The surface this binder covers is built from several helices and a loop, with exposed valine and phenylalanine side chains bordered by charged and polar ones. It belongs to a phosphohydrolase from Veronia, and the sequence here may be just one domain of that protein.

The target sequence: MNNRLSLARSFARTRHEGQMYGEFPFYVHLDQVEKLGEPYGLNVMIVSHLQSLVDDTTTHLDELYAEFGETIALAVSYLTCTISEDRHHRTIKQNETLSTLEGFDESERLALIVKTCDQLVDAKASRVFFPERFVLYQKNYAEFRDAVYRPGLCEKIWLDLDRLMEVGTLLGRK

The starting design, a 63-residue minibinder: MRLSRDDFRSDSIVQRLRSLFEEVLAEIRKSSRNGDEADRPFSAETIEEIYRFVVEYFPDDLQ

The predicted pose of the binder on its target:
């Protein structure tokens, strides 16, 4: 149907080939982020597939610019964390980067929505498959929300995140 | 699938999903040891279905 979305899916699947998310192929995660982002537009769906290419593969932002244009490539750049430190430092740095975005232009809007959708998919999967990671998501949620939440932007996803983090807290008894 | 969304209303259901997943992984590992990928009883599509089910059918209103 849409040529650009089909290209984003195949481009990402090829580059992430063999990459795992636990026991799951990584593309399965990206497919779910795309589905969750569908109500927010085609560009959200496209960026959902491209979001981890620079961090996880040999893909460079210049390639994304050439294939998908400036708006998409800039959105991916906001979702890219070049620091190769532990998870805690990467989380702090990514929150710092995202906190500077107001969401007024399309690239910023794309990054904020995709990150929010990605977090919900990650949290749902982690609750079942990676419970120690889920505890970390709960622990970091207030800081993540402070950095990424924008009034009026993907509010339904934020409602689901708020509920999930509250339920998980009760189940974890902390 | 035999399970419905209404069956996923407690943390015991989370444990059942983990057990199902581990059972599927064990079967995949046994098939891989046989060396013929074309004859595996479970596939990447099976793993994809498990992931989709958990993400799509485990809403935050399971309390």
């Amino acid at each position: 149907m849409n040529n650009r979305l089909s290209l984003a899916r195949s481009f990402a699947r090829t580059r992430h080939e063999g990459q795992m998310y636990g026991e799951f192929p990584f593309y399965v995660h990206l497919d779910q982020v795309e589905k969750l982002g569908e109500p927010y537009g085609l560009n959200v769906m496209i960026v959902s597939h491209l979001q981890s290419l620079v961090d996880d593969t040999t893909t460079h932002l210049d390639e994304l610019y050439a294939e998908f244009g400036e708006t998409i490539a800039l959105a991916v750049s906001y979702l890219t964390c070049t620091i190769s430190e532990d998870r805690h430092h990467r989380t702090i740095k990514q929150n710092e980067t995202l906190s500077t975005l107001e969401g007024f232009d399309e690239s910023e809007r794309l990054a904020l929505i995709v990150k929010t959708c990605d977090q919900l998919v990650d949290a749902k999967a982690s609750r079942v498959f990676f419970p120690e990671r889920f505890v970390l998501y709960q622990k970091n949620y207030a800081e993540f929300r402070d950095a990424v939440y924008r009034p009026g932007l993907c509010e339904k996803i934020w409602l689901d995140l708020d509920r999930l983090m509250e339920v998980g807290t009760l189940l974890g008894r902390k | 699938m035999r399970l419905s969304r209404d069956d996923f209303r407690s943390d015991s259901i989370v444990q059942r999903l983990r057990s199902l997943f581990e059972e599927v992984l064990a079967e995949i590992r046994k098939s891989s040891r046989n060396g013929d990928e074309a004859d595996r009883p479970f596939s990447a599509e099976t793993i994809e279905e498990i992931y989709r089910f958990v993400v799509e059918y485990f809403p935050d209103d399971l309390q």

All structures, and all verdicts on whether a mutation helps, hurts or changes nothing, are computed rather than measured.

At the start, the binder's third helix sets Tyr51 among the target's Phe24, Val28, His29 and neighbors. From its second helix, Phe21 meets target Phe24 and Phe129, while Arg18 hydrogen-bonds to the target backbone at Arg127 and Val128. Every mutation is in the binder, and each candidate is built on and compared with the running best, initially the starting design.

Mutating glutamate 56 to threonine and phenylalanine 58 to methionine compromises predicted affinity for the target. Glu56, on the third helix, hydrogen-bonds to target Gln32 and forms a salt bridge with Lys35, while Phe58, in the binder's tail, only grazes the target. The candidate has no reliable modelled pose, so contacts cannot explain the loss. The starting design stays.

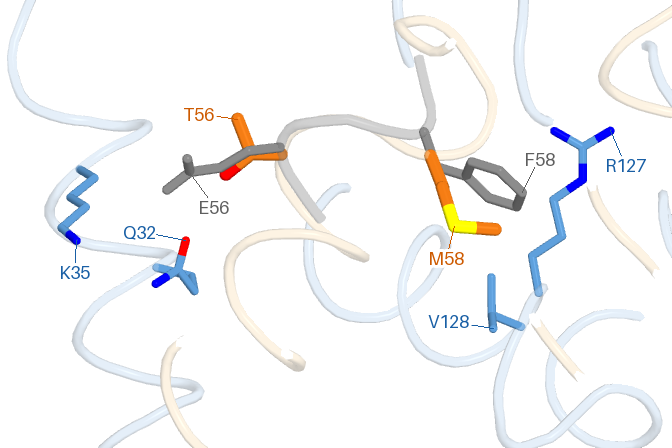
Glutamate 56 to threonine and phenylalanine 58 to methionine, with old side chains gray, new ones orange, and target Gln32, Lys35, Arg127 and Val128 blue. Here and below, any dashes link polar atoms that lie close in one sampled model; the description keeps to bonds found in a majority of the models.

It would seem that phenylalanine 58 to leucine with aspartate 60 to valine leaves predicted affinity much higher. Leu58 still only skims the surface. Asp60 had no stable partner, but Val60 nestles against target Asp160, Arg163 and Leu164, and the binder's backbone at 59 and 60 hydrogen-bonds to target Arg127. Replacing a carboxylate with a nonpolar group near Asp160 plausibly lets the tail settle, though neither mutation is tested alone. This becomes the running best.

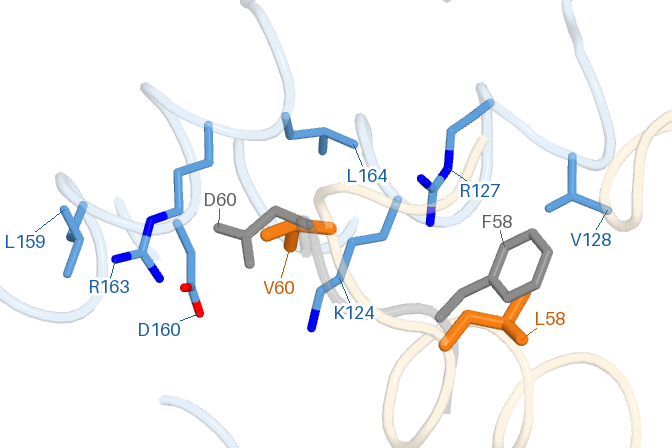
Aspartate 60 to valine and phenylalanine 58 to leucine, with target Arg127, Asp160, Arg163 and Leu164.

If arginine 29 is changed to histidine and glutamate 56 to threonine, the binder is expected to bind about equally well. Position 29, on the second helix, loses its salt bridge to target Glu23. Thr56 loses the one to target Lys35 but still hydrogen-bonds to Gln32. Both bridges appear dispensable in this background, but with no gain the running best stands.

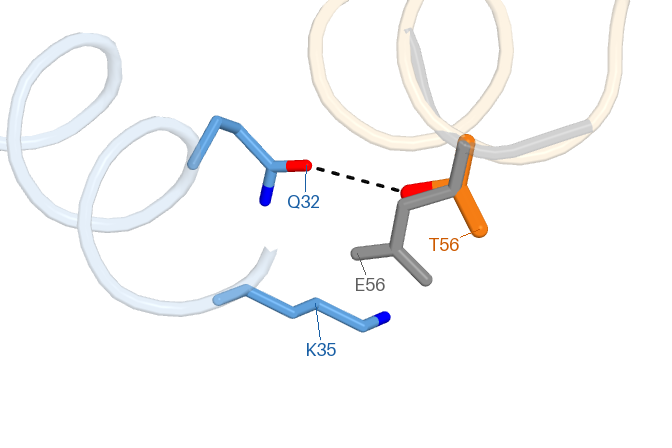
Glutamate 56 to threonine, beside target Gln32 and Lys35.

Mutating arginine 29 to leucine and leucine 62 to tyrosine lowers predicted affinity. Leu29 gives up the bridge to target Glu23, while tail position 62 goes from brushing target Arg127 to making a backbone hydrogen bond with it. The previous candidate tolerated losing that bridge, so the contacts offer no clear cause. Neither mutation is kept.

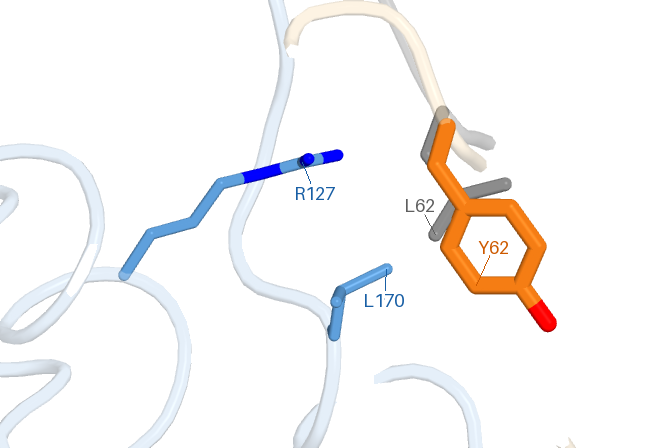
Leucine 62 to tyrosine, near target Arg127 and Leu170.

It would seem that phenylalanine 21 to methionine with valine 55 to leucine leaves computed affinity far lower. Phe21 lay against target Glu23, Phe24 and Phe129, and Val55, on the third helix, against target Gln32 and Val121. No dependable pose emerges, and the candidate is dropped. Losing an aromatic ring or crowding the valine's site could be responsible.

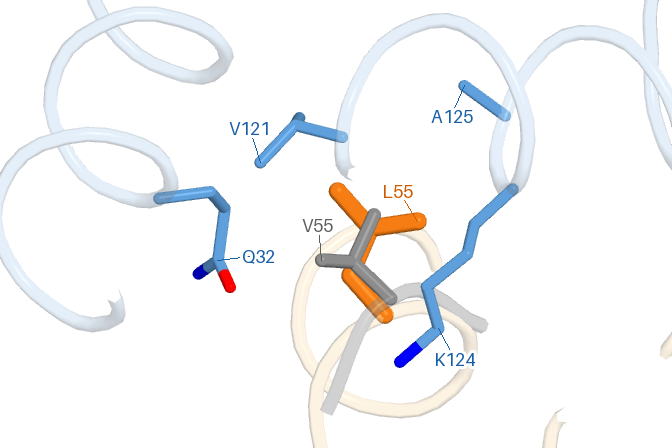
Valine 55 to leucine, among target Gln32, Val121, Lys124 and Ala125.

If arginine 29 is changed to lysine and glutamate 48 to aspartate, predicted binding stays about the same. Both swaps preserve charge. Lys29 still pairs with target Glu23, and Asp48, on the third helix, retains the hydrogen bond to target Tyr27 and the contact with Val28. The running best is unchanged.

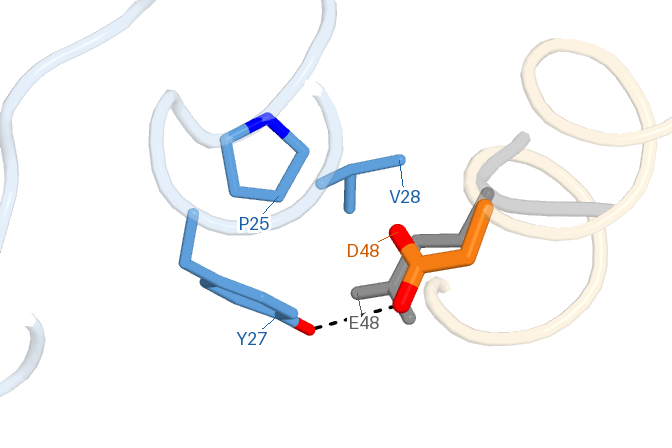
Glutamate 48 to aspartate, beside target Pro25, Tyr27 and Val28.

Mutating arginine 5 to tyrosine, leucine 17 to phenylalanine and valine 55 to isoleucine compromises predicted affinity. Position 5, on the first helix, has no lasting contact either way. Phe17 leans more fully on target Val128, and Ile55 adds contact with target Lys124 and Ala125, but binder Glu56 lets go of target Gln32 and binder Tyr51 of target Phe129. Extra bulk may be displacing its neighbors. None of these is kept.

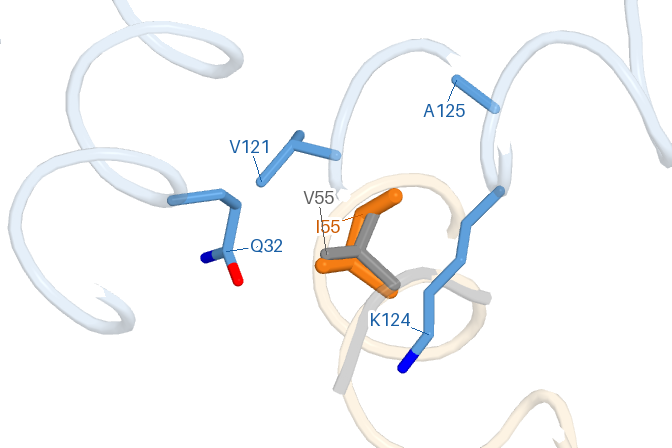
Valine 55 to isoleucine, among target Gln32, Val121, Lys124 and Ala125.

It would seem that glutamate 48 to isoleucine with leucine 62 to glutamine leaves predicted affinity higher. Ile48 trades the hydrogen bond to target Tyr27 for a nonpolar fit against Pro25 and Val28, which may suit that patch better. Gln62 gains a backbone hydrogen bond to target Arg127, although Tyr62 did too in a losing candidate. The credit cannot be divided, and both mutations enter the running best.

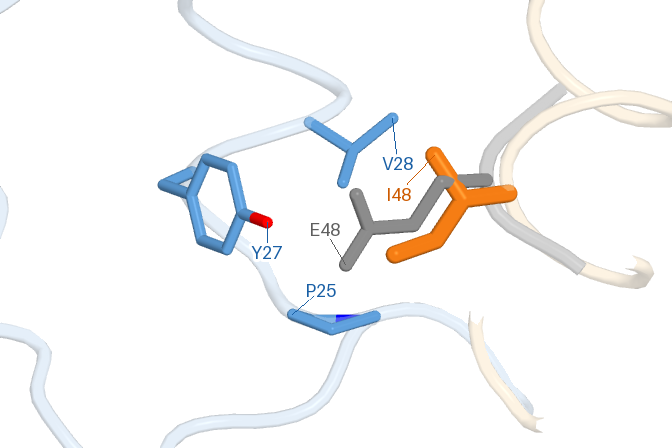
Glutamate 48 to isoleucine, beside target Pro25, Tyr27 and Val28.

If glutamate 56 is changed to alanine and valine 60 to phenylalanine, the binder is predicted to bind worse. Alanine cannot make the polar links to target Gln32 and Lys35. Phe60 still touches target Lys124, Asp160 and Leu164 but loses Arg163, and binder positions 60 and 62 lose their backbone bonds to target Arg127. The ring may be too large to seat the tail. Both are discarded.

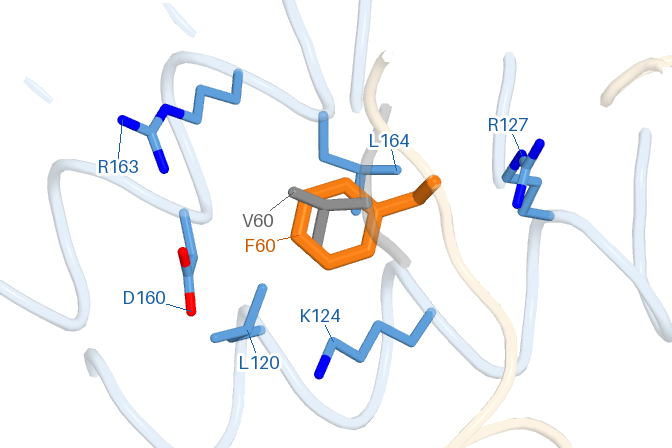
Valine 60 to phenylalanine, with target Lys124, Arg127, Asp160, Arg163 and Leu164.

Mutating tyrosine 51 to phenylalanine and arginine 52 to lysine largely spares predicted affinity. Phe51 keeps the same ring contacts while losing the hydrogen bond to target His29, and position 52 remains marginal, near target Gln32. The ring appears to matter more than its hydroxyl. The running best stays.

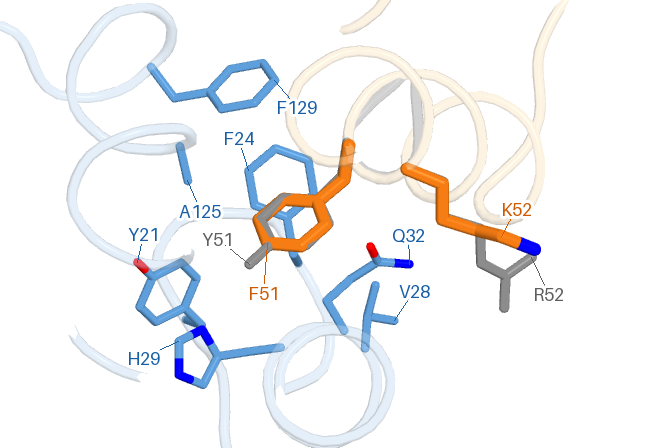
Tyrosine 51 to phenylalanine and arginine 52 to lysine, with target Phe24, His29, Gln32 and Phe129.

It would seem that tyrosine 51 to phenylalanine, glutamate 56 to glutamine and valine 60 to alanine leave predicted affinity far lower. The candidate cannot be placed with confidence and is dropped. Since Phe51 was just tolerated, suspicion falls on the smaller side chain facing target Leu164, the missing charge opposite target Lys35, or the accumulated losses.

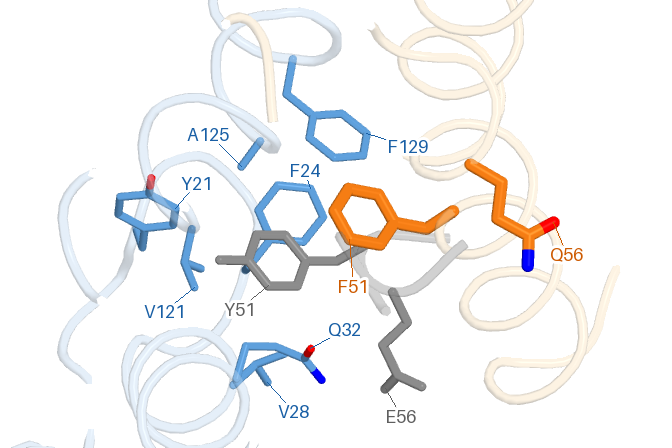
Tyrosine 51 to phenylalanine and glutamate 56 to glutamine, laid onto the earlier design's pose near target Phe24, Val28 and Gln32.

If aspartate 6 is changed to threonine, tyrosine 51 to phenylalanine and arginine 52 to lysine, the binder is expected to bind about as well. Position 6, on the first helix, has no consistent target contact before or after. Lys52 stays peripheral, and Phe51 again fills its site without bonding to target His29. Nothing is carried forward.

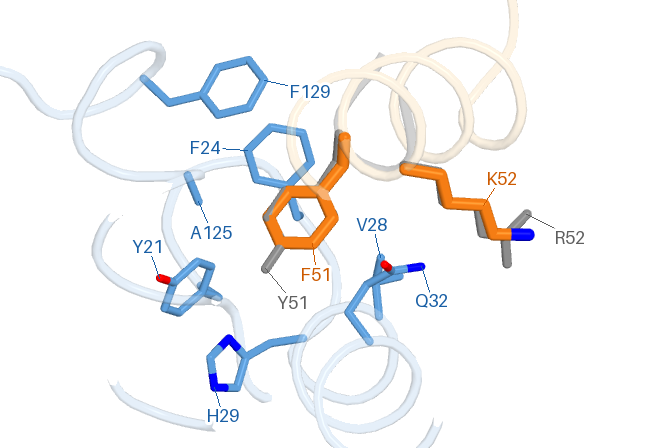
Tyrosine 51 to phenylalanine and arginine 52 to lysine, with target Tyr21, Val28, His29 and Ala125.

Mutating isoleucine 47 to tyrosine and valine 54 to asparagine severely compromises predicted affinity. On the third helix, Ile47 covered target Phe24, and Val54 covered target Val128 and Phe129. No trustworthy pose remains, and both mutations are rejected. A bulky ring and a polar amide could each fit poorly on this hydrophobic patch.

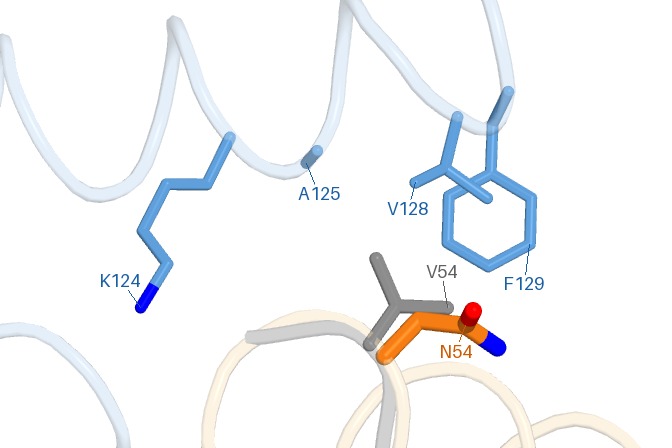
Valine 54 to asparagine, near target Lys124, Ala125, Val128 and Phe129.

It would seem that isoleucine 48 to methionine with proline 59 to glutamate leaves modelled affinity much lower. Met48 keeps target Pro25 and Val28 and adds Tyr27. In the tail, however, positions 59, 60 and 62 all lose their backbone bonds to target Arg127, and Val60 parts from target Asp160. Proline's restricted backbone may have held the tail in shape. The running best stands.

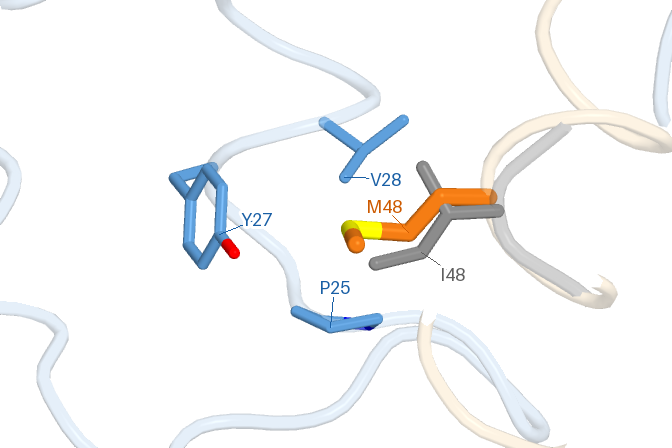
Isoleucine 48 to methionine, beside target Pro25, Tyr27 and Val28.

If phenylalanine 21 is changed to tyrosine and leucine 25 to valine, predicted binding is about the same. The binder's Tyr21 preserves the ring contacts with target Glu23, Phe24 and Phe129, and Val25, a helical turn along, still reaches target Glu23. The candidate does not replace the running best.

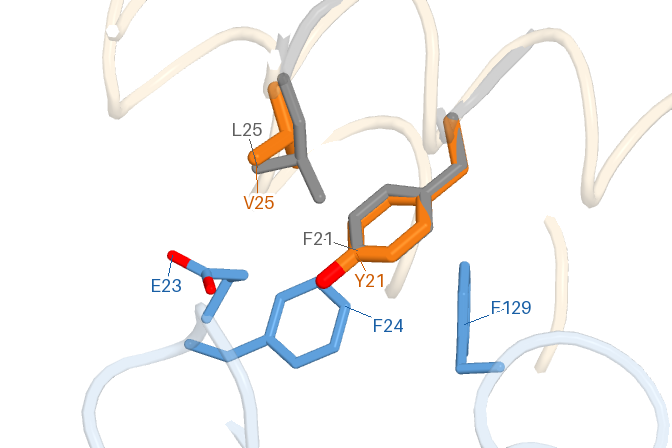
Phenylalanine 21 to tyrosine and leucine 25 to valine, with target Glu23, Phe24 and Phe129.

Mutating phenylalanine 21 to tyrosine, leucine 25 to valine and threonine 46 to glutamate boosts predicted affinity. Only Glu46, on the third helix, distinguishes this from the previous candidate, so it makes the difference in this setting. Yet neither it nor Thr46 steadily touches the target, suggesting an indirect effect. Binder Leu17, Ile28 and Ile50 gain contact with target Val128, Glu23 and Phe24, respectively. Meanwhile, binder Val25 and Arg29 loosen from target Glu23, and target Val128 loses its contact with binder Val14 and its hydrogen bond from Arg18. All three mutations join the running best.

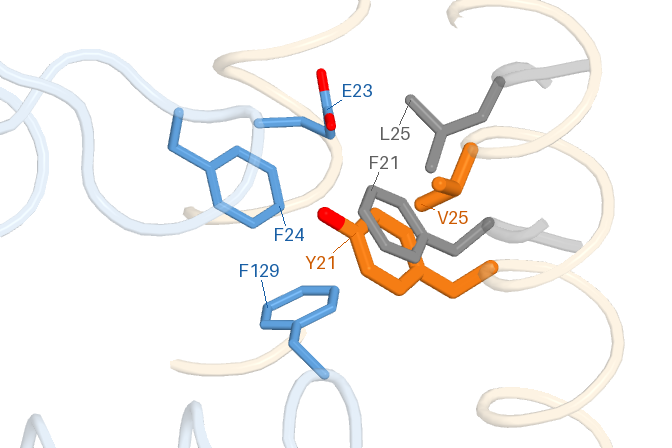
Phenylalanine 21 to tyrosine and leucine 25 to valine, facing target Glu23, Phe24 and Phe129.

It would seem that isoleucine 13 to glutamine with isoleucine 47 to leucine leaves predicted affinity far lower. Position 13, on the second helix, remains outside the interface, and Leu47 still meets target Phe24. Despite some gains elsewhere, binder Leu17, Ile50 and Val55 lose contact with target Val128, Phe24 and Ala125, respectively. The helices may have shifted, though the contacts hardly explain so large a drop. Neither is kept.

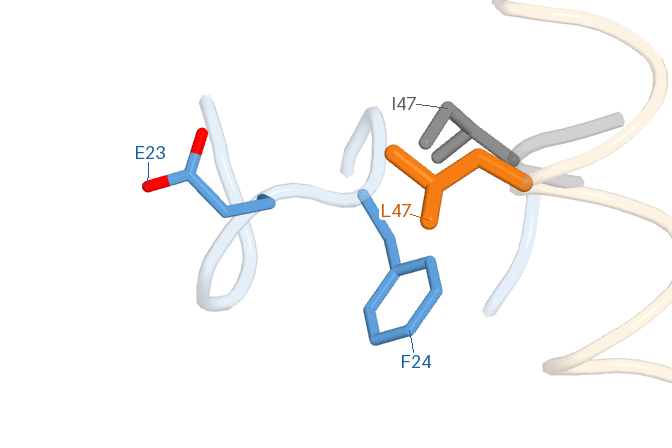
Isoleucine 47 to leucine, beside target Glu23 and Phe24.

If leucine 17 is changed to tyrosine, glutamate 45 to asparagine and tyrosine 51 to phenylalanine, the binder is predicted to bind far worse. Tyr17 only brushes target Val128, where leucine rested firmly, and position 45 has no stable contact either way. Phe51 loses its bond to target His29, as was tolerated earlier. Binder Ile50, Val55 and Leu58 also shed contacts, although Asp61 gains a salt bridge to target Arg163. Bulk at 17 is a possible cause, since Phe17 also appeared in a losing candidate. The running best holds.

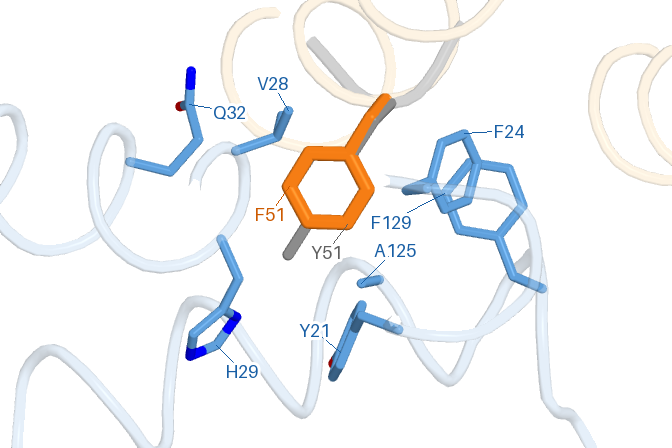
Tyrosine 51 to phenylalanine, among target Phe24, Val28, His29 and Phe129.

Mutating tyrosine 21 to phenylalanine, isoleucine 28 to leucine and leucine 58 to arginine sharply reduces predicted affinity. No credible pose is found, and the candidate is dropped. Phe21 served in earlier designs, which points toward the other mutations. Ile28 touched target Glu23, and Leu58 lay along target Arg127, where another arginine could be repelled.

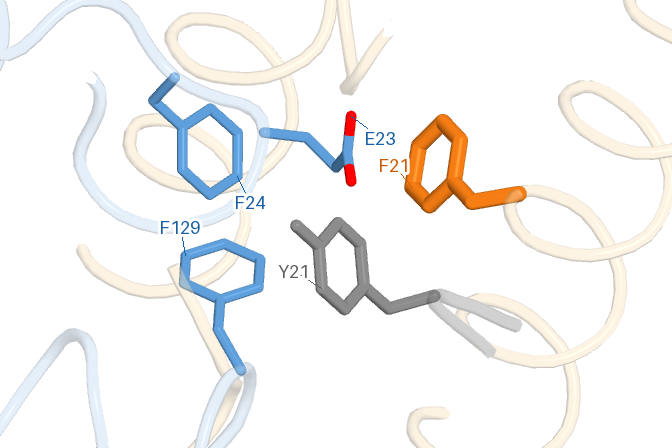
Tyrosine 21 to phenylalanine, laid onto the earlier design's pose beside target Glu23, Phe24 and Phe129.

The overall best design carries Tyr21, Val25, Glu46, Ile48, Leu58, Val60 and Gln62. Its interface is confidently modelled, and it is predicted to bind far better than the start.

Its sequence: MRLSRDDFRSDSIVQRLRSLYEEVVAEIRKSSRNGDEADRPFSAEEIIEIYRFVVEYLPVDQQ

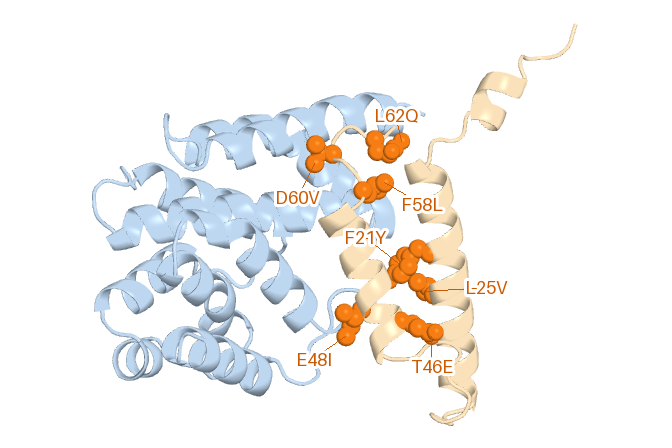
The whole final complex, with the target pale blue, the binder pale orange, and side chains that differ from the start as orange spheres.

For this target, the predictions favor a close hydrophobic cover over its Phe24, Val28, Val128 and Phe129. The binder supplies aromatic rings at 21 and 51, where the hydroxyl appears optional, surrounded by Leu17, isoleucines at 47, 48 and 50, and valines at 54 and 55. They also favor a tail whose backbone engages target Arg127, with Leu58, Pro59, Gln62 and a compact nonpolar Val60 beside target Leu164. At the rim, binder Arg18 hydrogen-bonds to the target backbone and a polar residue at 56 reaches target Gln32, while the salt bridges seem more negotiable. Binder Glu46 helps without direct contact.

Because the mutations came in groups, the warnings are inferences. The predictions argue against extra bulk at binder positions 17, 47, 55 and 60, a polar residue at 54, a charged or very small one at 60, a positive charge at 58, and giving up the proline at 59.